# Mutating a minibinder against a TusC homolog

Let's begin with a phenylalanine. It sits on a helix of our target, the TusC homolog of Haemophilus influenzae, right after a stretch rich in alanine, and our starting design, a 76-residue minibinder, gathers side chains around its ring. Every structure and binding outcome here comes from computation rather than experiment.

Here is the target: MKIAFLFRTSPHGTSISREGLDAILAATAFCEPNDIGIFFIDDGVLNLIDNQQPEIIQQKDFIRTFKLLDLYDVEQRFICTASLQKFKLDNRELILSCEKIDRSLLLEKLNQAGKLFTF

And here is the starting binder: GREEVLSRLKELAEILGIDPEKAEKIVDRLPLAIPSAFTGMAYFLLKMKKGVTQEDLADVKDDPEKVLEFARRAAQ

Folding the sequences together gives this model.
Amino acid sequence: MKIAFLFRTSPHGTSISREGLDAILAATAFCEPNDIGIFFIDDGVLNLIDNQQPEIIQQKDFIRTFKLLDLYDVEQRFICTASLQKFKLDNRELILSCEKIDRSLLLEKLNQAGKLFTF
Amino acid sequence: GREEVLSRLKELAEILGIDPEKAEKIVDRLPLAIPSAFTGMAYFLLKMKKGVTQEDLADVKDDPEKVLEFARRAAQ
Repeated sequence: MKIAFLFRTSPHGTSISREGLDAILAATAFCEPNDIGIFFIDDGVLNLIDNQQPEIIQQKDFIRTFKLLDLYDVEQRFICTASLQKFKLDNRELILSCEKIDRSLLLEKLNQAGKLFTF
Repeated sequence: GREEVLSRLKELAEILGIDPEKAEKIVDRLPLAIPSAFTGMAYFLLKMKKGVTQEDLADVKDDPEKVLEFARRAAQ
């Protein structure tokens, strides 16, 4: 993959994760989807945890979700198993399906990328 | 809105020597055209074209006019 997007910080209280999602969406206009990889590690795994209210009045919370990446064929998506276990989320449904890999393999894949964006 | 974000992205594209019609394609992919949408897209373009880091933009990222001014200086 040519470009890697790494999410390592929590979405709560900042716009960093939304900025990251918007950067990926811009990349889909310049690159083939196969050139893009998305990685979640440490607190970044929280970006994929749905805390949606029962009523669907929370449309702006939905805007911060990563579900849109399925629409643009960004299929190279990886998440750190140890990070999920740290938060006791290893059995939790993710709002965007990812290949669960260990930390060493995730870092190896990041090292192979031509460009790295970190959020 | 959408027109404000698009106008600013077109201006950024012109500064960076990018086809401004790509700005339309990018904006069409936004879930919402809020001010932070410009920030993420601008960071992508600035890093790809000029090697700008996230830290370089930290002080200006929430003000689109300051981001554009930064881009003009980086393009010189």

That ring is the target's Phe30. The binder's second helix lies against it, while the third runs from the target's acidic Glu19 and Asp22 across to a strand bearing Phe117 and Phe119. We compare each variant with the running best, initially the starting design.

## G40M

Following G40M, this binder is predicted to bind the target more weakly. Gly40, in the binder's third helix, only grazes the target's Glu19, Asp22 and Ala23. Methionine reaches Glu19 and Phe119, but the binder's Ile26 loses the target's Phe30. Perhaps the added bulk shifts the fit. We keep glycine.

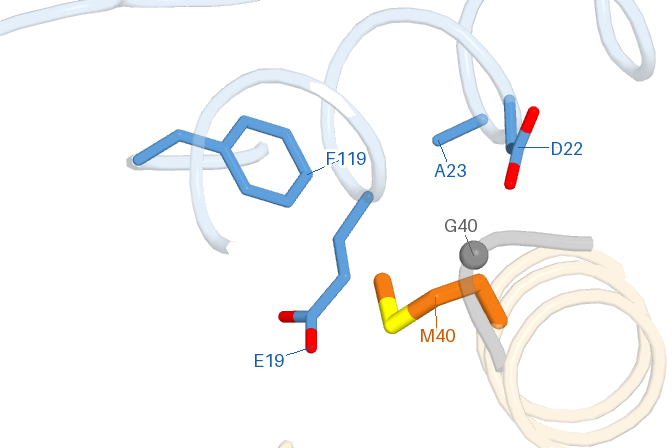
G40M beside the target's Glu19, Asp22 and Phe119, with the old residue gray, the new one orange and target residues blue. Here and below, any dashes link polar atoms that lie close in one sampled model; the description keeps to bonds found in a majority of the models.

## P31Q and G40M

Carrying P31Q and G40M, the binder is expected to attach less firmly. In a binder loop, Pro31 rests on the target's Leu68; glutamine instead meets Thr65 and hydrogen-bonds through its backbone to Asp22. Meanwhile, the binder's Arg29 loses its bond to the backbone of the target's Thr28. Since G40M does poorly alone, it may be the burden here too. Neither mutation stays.

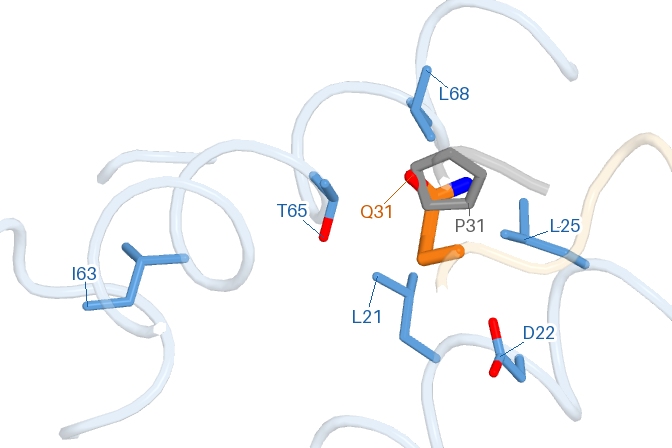
P31Q near the target's Asp22, Thr65 and Leu68.

## K47G

The modelled interface after K47G is plausibly more stable. Lys47, in the binder's third helix, touches the target's Phe117 and hydrogen-bonds to the backbone of Leu116. Glycine gives up both, and its own backbone bonds to the target's Lys115. Removing a long side chain may ease the helix against the strand, though the contacts alone hardly explain the gain. This becomes the running best.

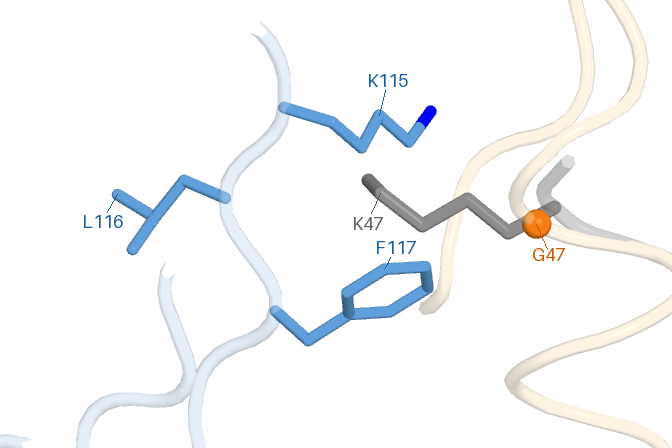
K47G alongside the target's Lys115, Leu116 and Phe117.

## P31Q and M48I

In silico, affinity with P31Q and M48I improves over the running best. The binder's Gln31 keeps proline's contact with the target's Leu68 but drops Thr65. In the third helix, Met48 lies against the target's Ile3 and Phe117, whereas isoleucine meets Phe30 and Lys115. A branched hydrophobic side chain may suit that ring, but we cannot credit either mutation separately. Both go forward with K47G.

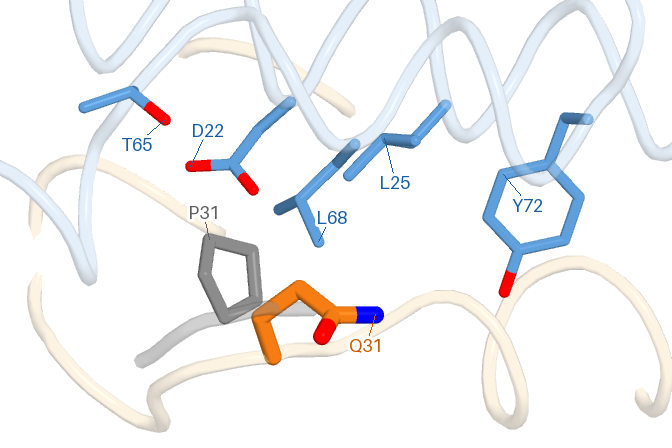
P31Q with the target's Leu25, Thr65, Leu68 and Tyr72.

## M41A

If I had to sum up the prediction for M41A in a word, it'd be worse. From the binder's third helix, Met41 lies across the target's Asp22 and Ala26, which alanine scarcely reaches. The likely cost is unfilled space against the target's helix, so methionine stays.

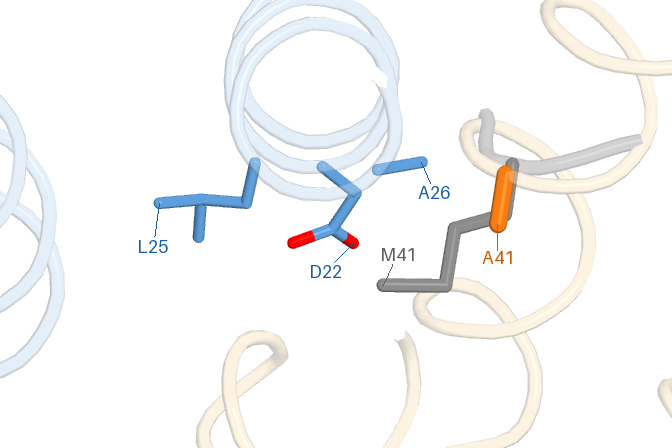
M41A opposite the target's Asp22, Leu25 and Ala26.

## F44I

Variant F44I behaves in the model as a severely compromised binder. Phe44, also in the binder's third helix, sits among the target's Ile3, Phe5, Ala23, Ala26, Ala27, Phe30 and Phe117. Isoleucine loses Ile3, Ala26 and Phe30. Being hydrophobic is apparently not enough: this pocket between helix and strands seems to need the breadth of a ring. We keep phenylalanine.

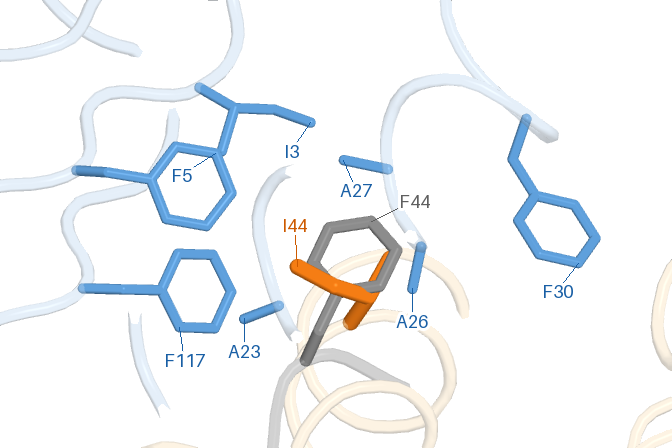
F44I among the target's Ile3, Phe5, Ala26, Phe30 and Phe117.

## S36T

Following S36T, predicted binding is far weaker. Ser36, early in the binder's third helix, lightly brushes a polar patch that includes the target's Ser15, Arg18 and Glu19. Threonine presses against Ser15, while elsewhere the binder's Ile26 loses the target's Phe30 and its Gln31 loses Leu68. A branched side chain may crowd this spot or strain the helix, but the size of the drop is not obvious from the contacts. Serine stays.

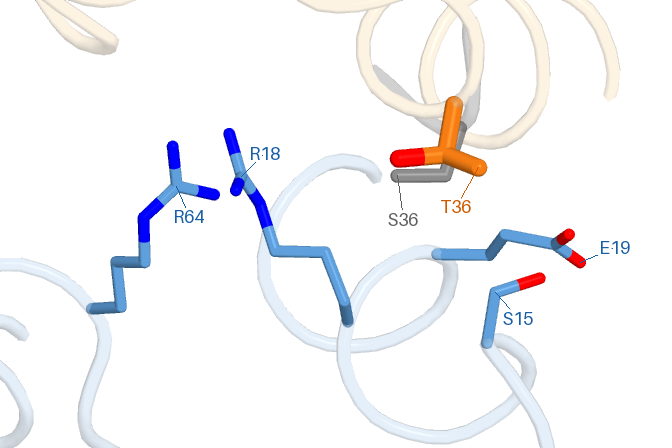
S36T near the target's Ser15, Arg18, Glu19 and Arg64.

## Q54S

Carrying Q54S, the binder is expected to attach much less firmly. Gln54 reaches from the binder's fourth helix to hydrogen-bond with both the side chain and the backbone of the target's Thr118. Serine is polar too, yet makes neither bond, presumably because it is too short. We retain glutamine.

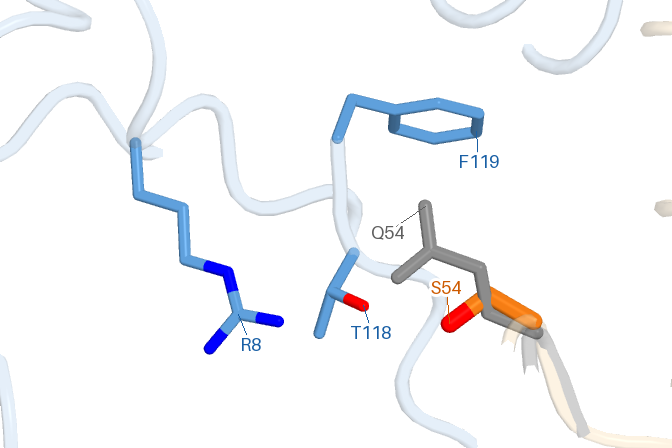
Q54S beside the target's Arg8, Thr118 and Phe119.

## Q31W

The computed interface after Q31W is plausibly less stable. In the binder's loop, tryptophan rests on the target's Leu68 just as glutamine does, so the large ring finds no new partner. Farther away, the binder's Tyr43 loses its bond to the target's Thr118, and its Ile48 leaves Phe30. Accommodating the ring may unsettle the rest of the interface. Glutamine stays.

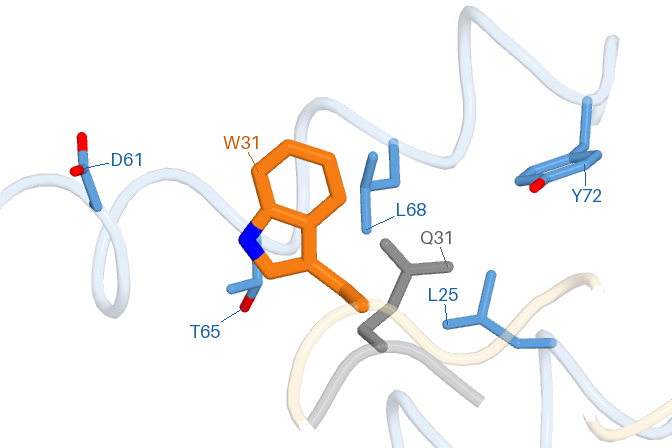
Q31W near the target's Leu25, Thr65, Leu68 and Tyr72.

## I34Y

In silico, the I34Y variant's affinity declines relative to the running best. Ile34, in the same binder loop, only skims the target's Arg18 and Arg64. Tyrosine lies against Arg18 and hydrogen-bonds to both it and Asp22. Why doesn't that help? Charged groups already bond well with water, so the new bonds may earn little, and the binder's Ile48 again loses the target's Phe30. We keep isoleucine.

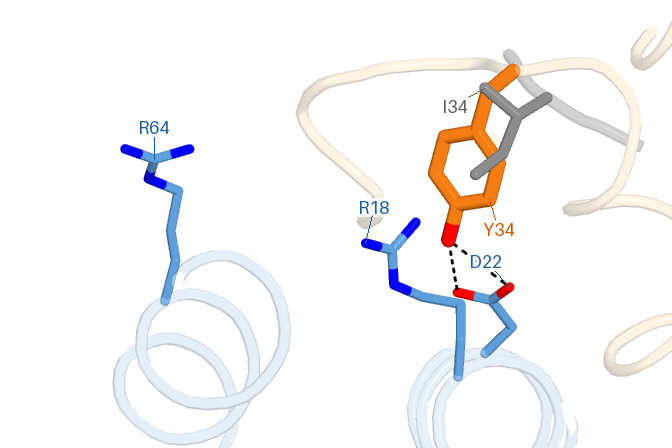
I34Y with the target's Arg18, Asp22 and Arg64.

## M41L

My word for the predicted effect of M41L is worse, and by a wide margin. Leucine in the binder's third helix keeps methionine's contact with the target's Asp22 but misses Ala26. Taken with the alanine variant, this suggests that the position needs a long, unbranched side chain, and that a poorly shaped one can cost more than a small one. Methionine remains.

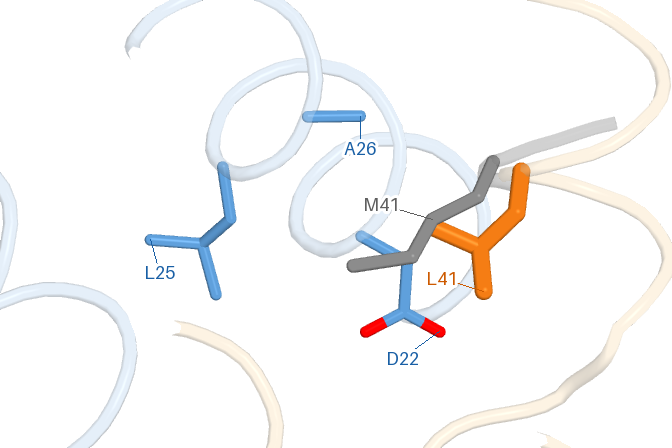
M41L facing the target's Asp22, Leu25 and Ala26.

## Y43R

Variant Y43R behaves as a compromised binder in the prediction. Tyr43, in the binder's third helix, touches the target's Phe117 and Phe119 and hydrogen-bonds to the backbone of Thr118. Arginine keeps that bond and Phe119, and adds a salt bridge to the target's Glu19. But it loses Phe117, and the binder's Gln54 loses its own bond to the Thr118 backbone. The charge pair apparently cannot repay those losses, so tyrosine stays.

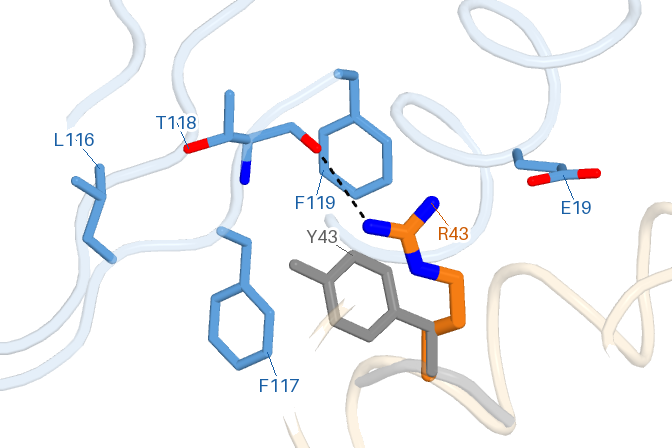
Y43R beside the target's Glu19, Phe117, Thr118 and Phe119.

## Y43F

Following Y43F, the binder is computed to bind more weakly. Without the hydroxyl, the ring still meets the target's Phe119 but loses Phe117 and the bond to Thr118. The binder's Met41 also slips off the target's Asp22 and Ala26. Both replacements suggest that ring and hydrogen bond work together here. We keep tyrosine.

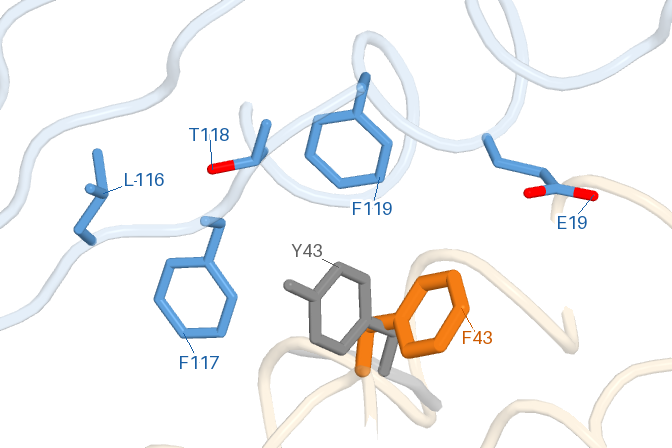
Y43F alongside the target's Phe117, Thr118 and Phe119.

## I26M

Carrying I26M, the binder is predicted to attach slightly more firmly. In the running best, Ile26 of the second helix touches the target's Phe30; methionine reaches Ala26 as well, although the binder's Arg29 loses the target's Ala29. A longer, flexible side chain may cover this patch a little better. That is tentative, since isoleucine also reaches Ala26 in variants that fare worse. We carry this mutation forward.

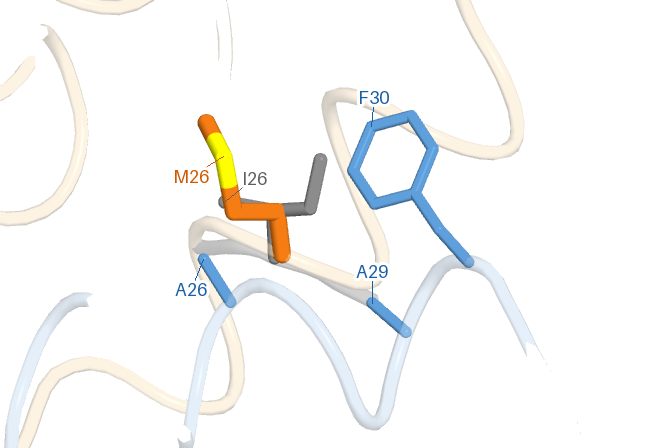
I26M against the target's Ala26, Ala29 and Phe30.

## I26M, P31Q, K47G and M48I together

The best design overall combines these mutations. It is predicted to bind far better than the starting design, and its interface is modelled with confidence.

Here is its sequence: GREEVLSRLKELAEILGIDPEKAEKMVDRLQLAIPSAFTGMAYFLLGIKKGVTQEDLADVKDDPEKVLEFARRAAQ

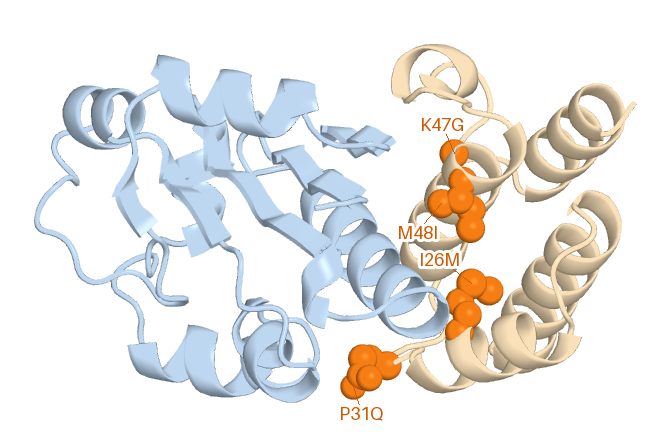
The final complex, with the target pale blue, the binder pale orange and side chains that differ from the start as orange spheres.

So what does this target want from a binder? The predictions favor a broad aromatic ring at binder position 44, filling the hydrophobic pocket, and unbranched methionine at 41, spanning the target's Asp22 and Ala26. Along the target's strand, they favor tyrosine at 43 and glutamine at 54, both hydrogen-bonding to Thr118, with glycine preferred to lysine at 47.

Around the target's Phe30, they favor hydrophobic cover: methionine at binder position 26 by a slight margin, and isoleucine at 48, which is supported only together with glutamine at 31.

They disfavor added bulk at binder positions 36 and 40, large rings at 31 and 34, and shorter side chains at 41, 44 and 54. Above all, they favor preserving the fit at the pocket and the strand over adding bonds to the target's charged residues.